# A minibinder for the Thermovirga protease Prp

The target is the ribosomal processing cysteine protease Prp from Thermovirga, or possibly one domain of it: MTNVRIYREGRKIKAIEVEGHSGYDEYGKDIVCSALSTVVQMVELGIREVLKCSGYDVKQDKERGFMGIYLLDSEDCEKAQILLETAAKSLKAIENGYGDYVKVWEVAHND

The starting design is a 93-residue helical minibinder: MSLKEVMEAFKDAIKKLKDMVEDSDDKTAKKAGAYILAFSAMVSNIEEKIEEEDDDDDDDEIDEVLSKFLELLVKVFEEFIDFIDEQNRRSSG

Predicted starting complex, target first:
Amino acid sequence: MTNVRIYREGRKIKAIEVEGHSGYDEYGKDIVCSALSTVVQMVELGIREVLKCSGYDVKQDKERGFMGIYLLDSEDCEKAQILLETAAKSLKAIENGYGDYVKVWEVAHND
Amino acid sequence: MSLKEVMEAFKDAIKKLKDMVEDSDDKTAKKAGAYILAFSAMVSNIEEKIEEEDDDDDDDEIDEVLSKFLELLVKVFEEFIDFIDEQNRRSSG
């Protein structure tokens, strides 16, 4: 099962993490895991190329099946919330369609 | 292209992918389904944001961000369609 964690401080998303293998398709690549990672990658692309801000970080560990994106400074990337909320809805849509393989968690950032 | 024209083209492309999934074998359907949900939800969220932004002084900036992001999504989606089409040719061969 792949776990998606959406970290919020109040209403603001501070991080999104995708971790683990879904077990959906062992041989031909795990397309569910690929779609989740693609959502995170598209947000990073939007922050970098459209917003032109660098107040974020990305962490990836392929052995763990882990990818995370983190806002480091909310003032520099304030408009990133638009893109992060879009990603959050997409991740939840995947969970709704693939709930046996994906779980989305809403997490308080400061805990 | 205007934001609405890009959105309609993207919706049409998603519909074409859904039709391909319905007519294909299980392996192709499995590869496409999660992406269809992701892209459909992104388009729907962008539509909601555009309709919600009428009262905010920053609406023009937000619309520009969403429009540019949608253009990036179209490029990613076209690459994904090409990937799926290549997988179908391998399965057909």
């Amino acid at each position: 099962m792949t776990n998606v964690r959406i970290y919020r401080e109040g209403r603001k998303i501070k991080a999104i993490e995708v971790e683990g293998h879904s077990g959906y398709d062992e041989y031909g690549k795990d397309i569910v895991c690929s779609a989740l990672s693609t959502v995170v990658q598209m947000v990073e692309l939007g922050i970098r190329e459209v917003l032109k801000c660098s107040g974020y970080d990305v962490k990836q560990d392929k052995e763990r099946g882990f990818m995370g994106i983190y806002l480091l400074d909310s003032e520099d990337c304030e408009k990133a919330q638009i893109l992060l909320e879009t990603a959050a809805k997409s991740l939840k849509a995947i969970e709704n369609g693939y709930g046996d393989y994906v779980k989305v968690w809403e997490v308080a950032h400061n805990d | 292209m205007s934001l609405k024209e890009v959105m309609e083209a993207f919706k049409d492309a998603i519909k074409k992918l859904k039709d391909m999934v319905e007519d294909s074998d299980d392996k192709t359907a499995k590869k496409a389904g999660a992406y269809i949900l992701a892209f459909s939800a992104m388009v729907s969220n962008i539509e909601e944001k555009i309709e919600e932004e009428d009262d905010d002084d920053d609406d023009d900036e937000i619309d520009e961000v969403l429009s540019k992001f949608l253009e990036l999504l179209v490029k990613v989606f076209e690459e994904f369609i090409d990937f799926i089409d290549e997988q179908n040719r391998r399965s057909s061969g």

The site is mostly helical. Binder helix 2 runs from target Ile31 and Tyr98 past Met42, Thr86 and Ser90, while binder helix 3 covers target Met42, Leu45, Val50, Leu51, Ile82 and Leu83. Every structure and binding effect here comes from computation, and none from measurement.

Each round mutates the binder and compares it with the parent, the best design up to that point.

## Helix 3 across from target Gly46 and Leu51

The first round makes F69L, replacing a ring that rests against target Met42, Gly46 and Leu83. The mutation is predicted to be severely damaging, and the model cannot place the variant reliably. Glycine has no side chain, so target Gly46 probably leaves a hollow that phenylalanine fills and the shorter leucine cannot.

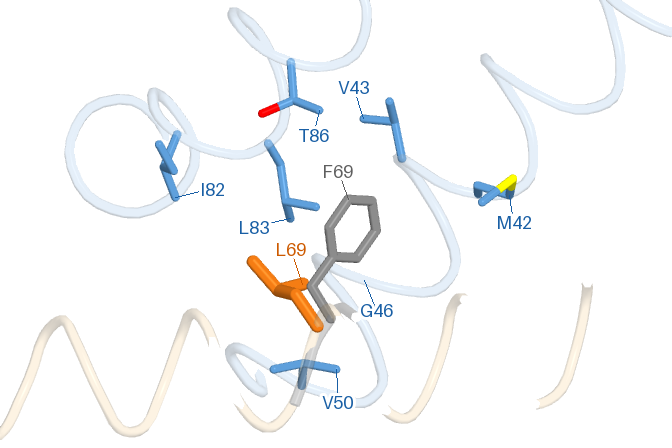
F69L near target Met42, Gly46 and Leu83, with the old side chain in gray, the new one in orange and target residues in blue. Only one of the repeated predictions is pictured each time, with dashes for its possible hydrogen bonds; the description keeps to bonds found in a majority of the models.

V65S changes a valine that touches target Leu51. The variant scores far below the parent and has no trustworthy docked structure. Serine is small and polar, and likely offers the leucine too little nonpolar surface.

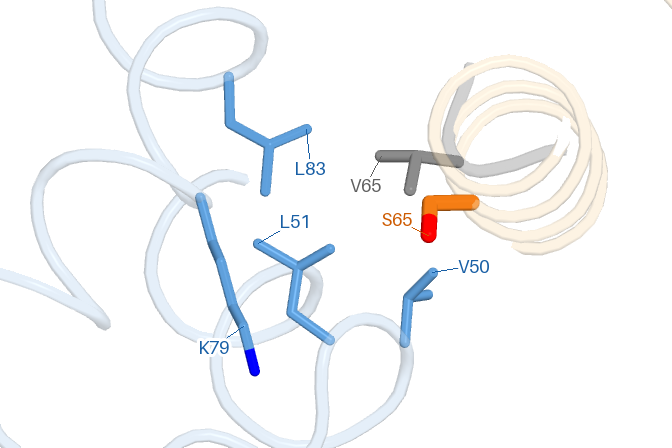
V65S with target Val50, Leu51, Lys79 and Leu83.

## Helix 2 along target Thr86 to Ile94

Binder Ala38 sits against target Ile94 and hydrogen-bonds through its backbone to target Ser90. With A38D, the design is much less likely to bind, by the model, and its placement becomes uncertain. A spot that suits a methyl group may have neither the room nor the water for a carboxylate.

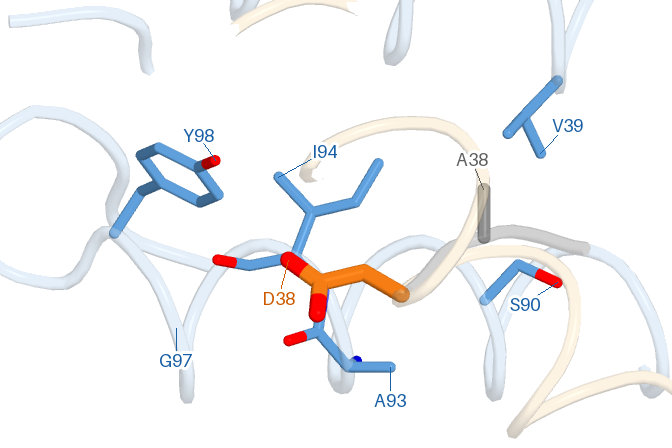
A38D, laid onto the earlier design's pose, with target Val39, Ser90, Ile94 and Tyr98.

N45W replaces an asparagine that hydrogen-bonds to target Thr86 and Lys89. It is predicted to be tolerated, with no real gain, so the parent stays. The tryptophan lies across target Ile82, Glu85, Thr86 and Lys89, and binder Lys49 now reaches target Ile82. The hydrogen bonds disappear, as does the salt bridge from binder Glu48 to target Lys89. New packing seems roughly to repay the lost polar interactions.

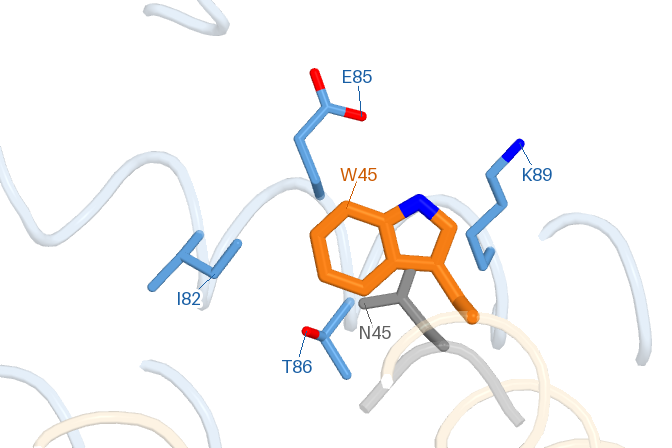
N45W with target Ile82, Glu85, Thr86 and Lys89.

## Helix 3 over the nonpolar patch

F69R returns to the ring beside target Met42, Gly46 and Leu83. It is predicted to impair binding greatly, and no dependable complex emerges. Arginine has length, but would bring a charge into nonpolar surroundings. Together with the leucine result, this suggests that both bulk and hydrophobicity matter here.

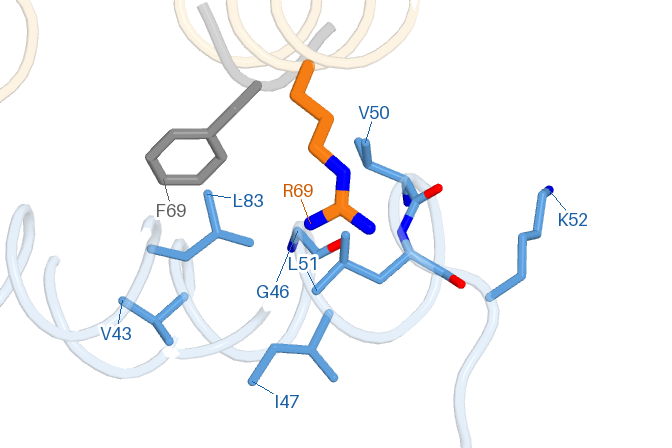
F69R, laid onto the earlier design's pose, with target Val43, Gly46, Val50 and Leu83.

V65R swaps the valine touching target Leu51 for a long, charged residue. This variant underperforms badly in silico, again without a reliable placement. Like serine, arginine probably suits the greasy surface poorly, and nearby target Lys79 may repel it.

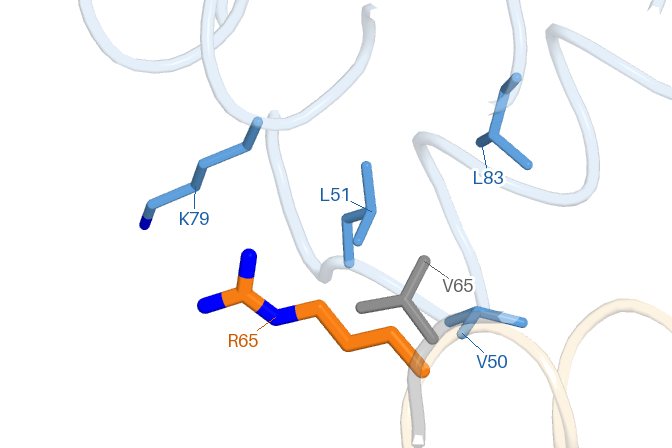
V65R with target Val50, Leu51, Lys79 and Leu83.

I62L shifts the branch point of a side chain that meets target Ile82. It scores level with the parent and is not kept. Leucine preserves the contact, although binder Leu72 loses touch with target Val50. The exact shape at position 62 appears to matter little.

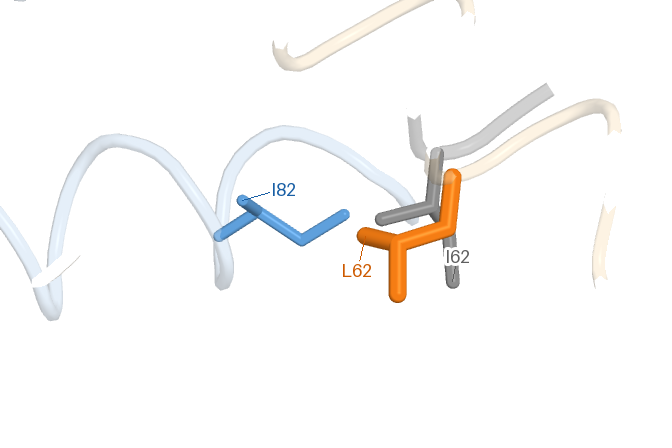
I62L beside target Ile82.

V65I adds a carbon to the valine against target Leu51. It is predicted to be strongly advantageous and becomes the new parent. Isoleucine holds on to Leu51 and also reaches target Lys79 and Ile82, probably filling spare room while staying nonpolar, as serine and arginine do not.

Helix 2 also resettles. Binder Lys30 takes over from Lys31 against target Ile31, and binder Ala34 gives up its packing and backbone hydrogen bond with target Tyr98 to meet target Ile31 and Ser34. Some of the gain may come from that shift.

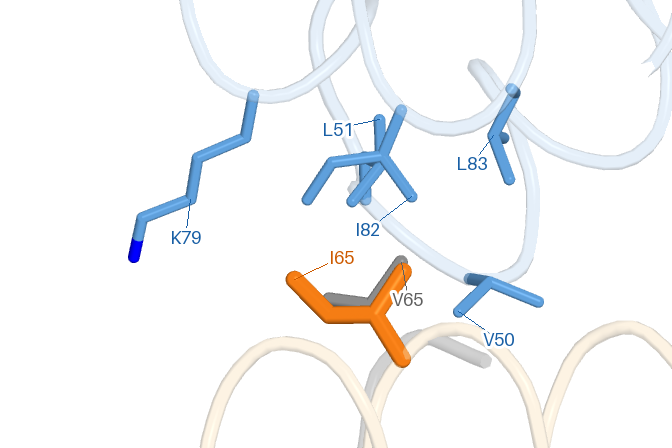
V65I with target Leu51, Lys79, Ile82 and Leu83.

## Helix 2 at target Thr86

In the new parent, binder Ile46 leans on target Thr86, and I46V shortens it by a carbon. The variant scores well below the parent, a large drop. Valine only grazes the threonine. Binder Lys49 gains a contact with target Ile82, but binder Lys30 leaves target Ile31, binder Ala41 leaves target Ile94, and the salt bridge from binder Glu61 to target Lys79 breaks. Such scattered losses suggest that the isoleucine helps seat the whole binder.

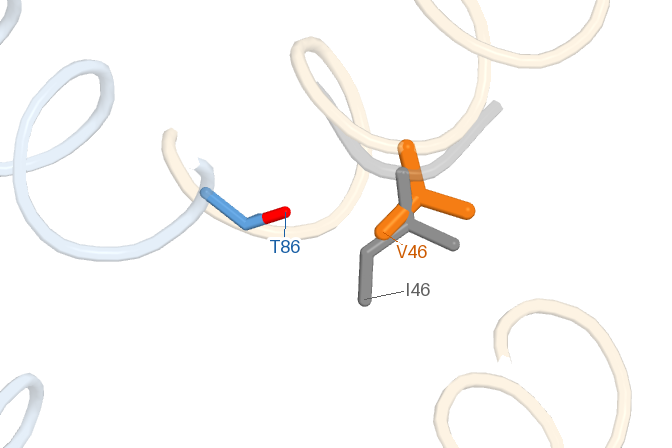
I46V beside target Thr86.

## Helix 3 from target Met42 to Ile82

L73P puts proline in place of a leucine that contacts target Met42. The mutation is predicted to be very damaging, leaving the binding mode unresolved. Proline cannot donate a backbone hydrogen bond, so it likely distorts helix 3 as well as shrinking the contact.

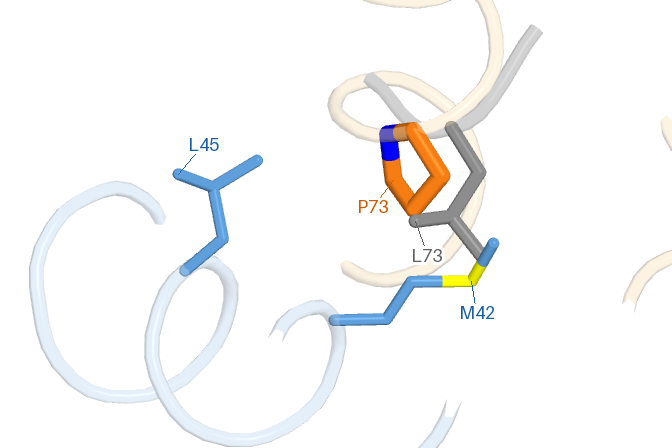
L73P with target Met42 and Leu45.

L73E gives that same leucine's place beside target Met42 to an acid. It underperforms in silico, clearly but less steeply than proline. Glutamate still touches the methionine, and binder Val76 now does too. It presumably preserves the helix, but its charge is a poor partner for a nonpolar side chain.

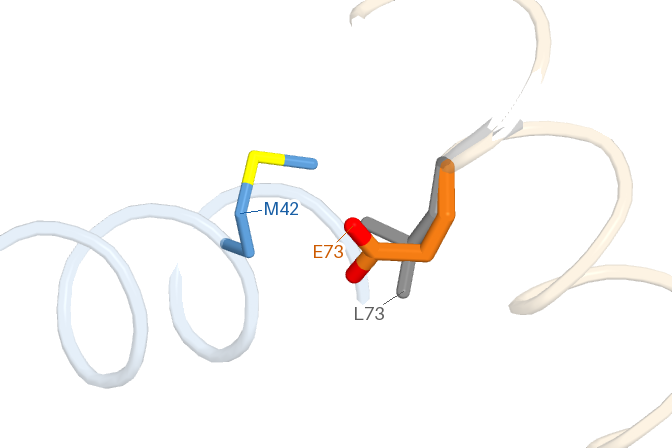
L73E beside target Met42.

Binder Lys68 lies against target Val50. K68W makes the design far less likely to bind, by the model, and no credible docking is found. The contacts do not explain this, though a rigid indole may fail to fit where a flexible lysine can.

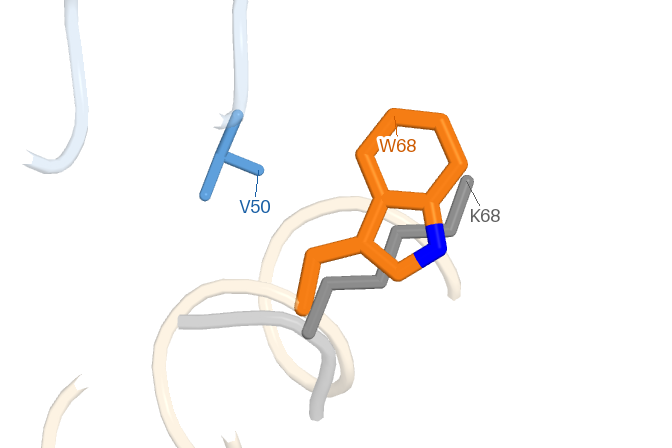
K68W beside target Val50.

I62V trims the isoleucine that meets target Ile82. The change is predicted to be neutral, and the parent is retained. Valine makes the same contact, so the extra carbon apparently contributes little.

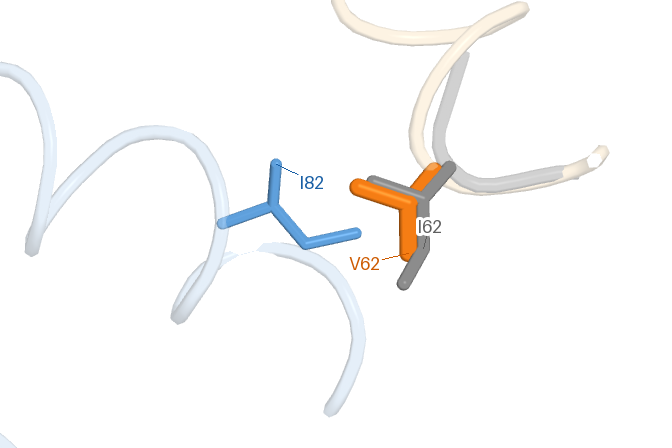
I62V beside target Ile82.

## Helix 2 between target Val39 and Ser90

M42L alters the binder's own Met42, which nestles among target Val39, Met42, Thr86, Ala87 and Ser90. It is predicted to improve binding by a clear margin and is carried forward alongside V65I. Leucine keeps target Val39, Met42 and Ser90 but no longer reaches Thr86 or Ala87. The contacts alone do not account for the gain. A compact, less flexible side chain may simply fit with less strain.

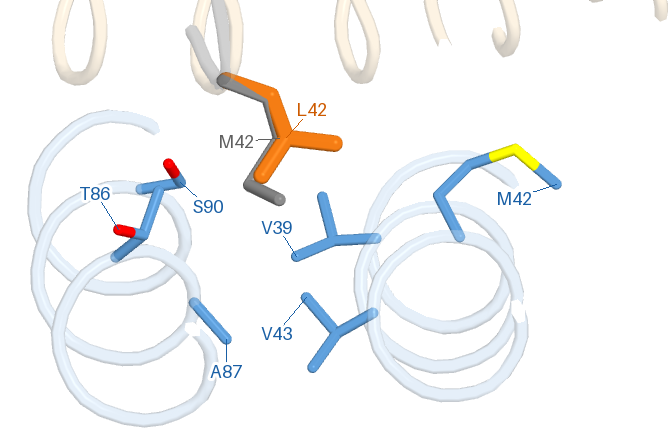
M42L with target Val39, Met42, Thr86, Ala87 and Ser90.

L42F then enlarges the leucine touching target Val39, Met42 and Ser90. The result scores far below its parent. The ring keeps those neighbors and adds target Val43, Thr86 and Ala87, which probably reflects crowding. Of the side chains tried here, the one with the smallest footprint fares best.

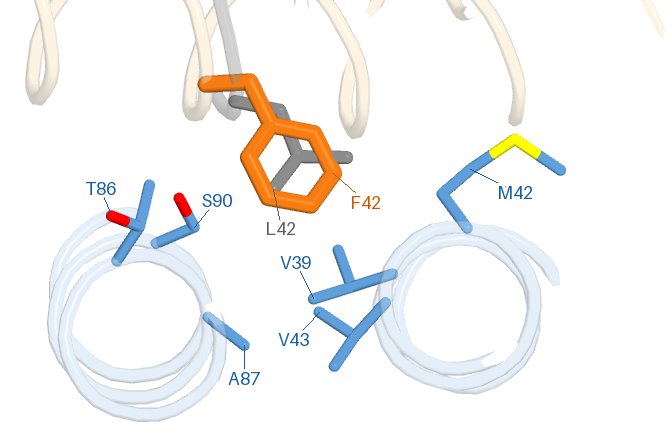
L42F with target Val39, Met42, Val43, Thr86, Ala87 and Ser90.

## The helix 3 contact with target Ile82

I62T introduces a hydroxyl where isoleucine touches target Ile82. It is predicted to be tolerated, without benefit, and is not adopted. Threonine maintains the contact, suggesting that this position is exposed enough to accept some polarity.

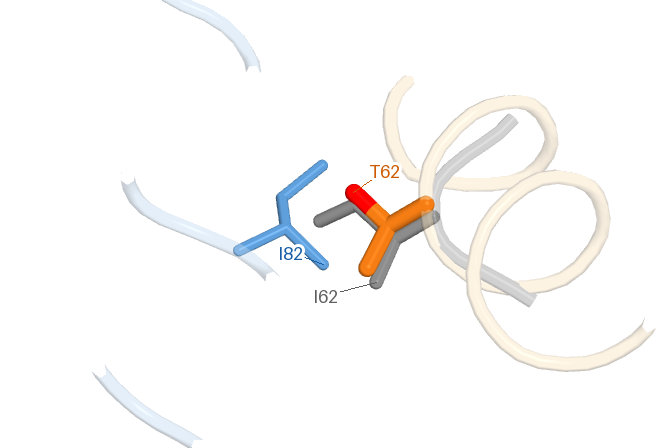
I62T beside target Ile82.

## What Prp asks of a binder

The best design carries M42L+V65I. It far outperforms the starting design in silico, and its interface is predicted with confidence: MSLKEVMEAFKDAIKKLKDMVEDSDDKTAKKAGAYILAFSALVSNIEEKIEEEDDDDDDDEIDEILSKFLELLVKVFEEFIDFIDEQNRRSSG

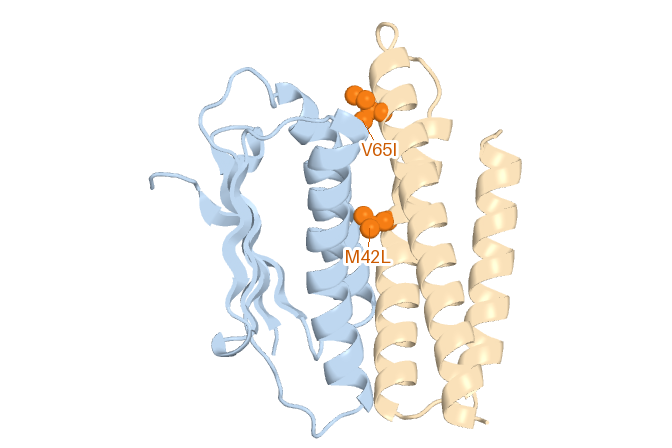
The whole final complex, with the target in pale blue, the binder in pale orange and the side chains that differ from the start as orange spheres.

The predictions favor a nonpolar interface with closely sized side chains. On binder helix 3, that means phenylalanine at 69 over target Gly46, isoleucine at 65 among target Leu51, Lys79 and Ile82, and leucine at 73 against target Met42. On helix 2, they favor leucine at 42 near target Val39 and Met42, isoleucine at 46 against target Thr86, and small alanine over aspartate at 38.

Binder positions 45 and 62 look more forgiving, though no substitution tried there brings a gain. The model argues against charge at 38, 65, 69 or 73, smaller side chains at 46, 65 or 69, bulky rings at 42 or 68, and proline at 73 within helix 3.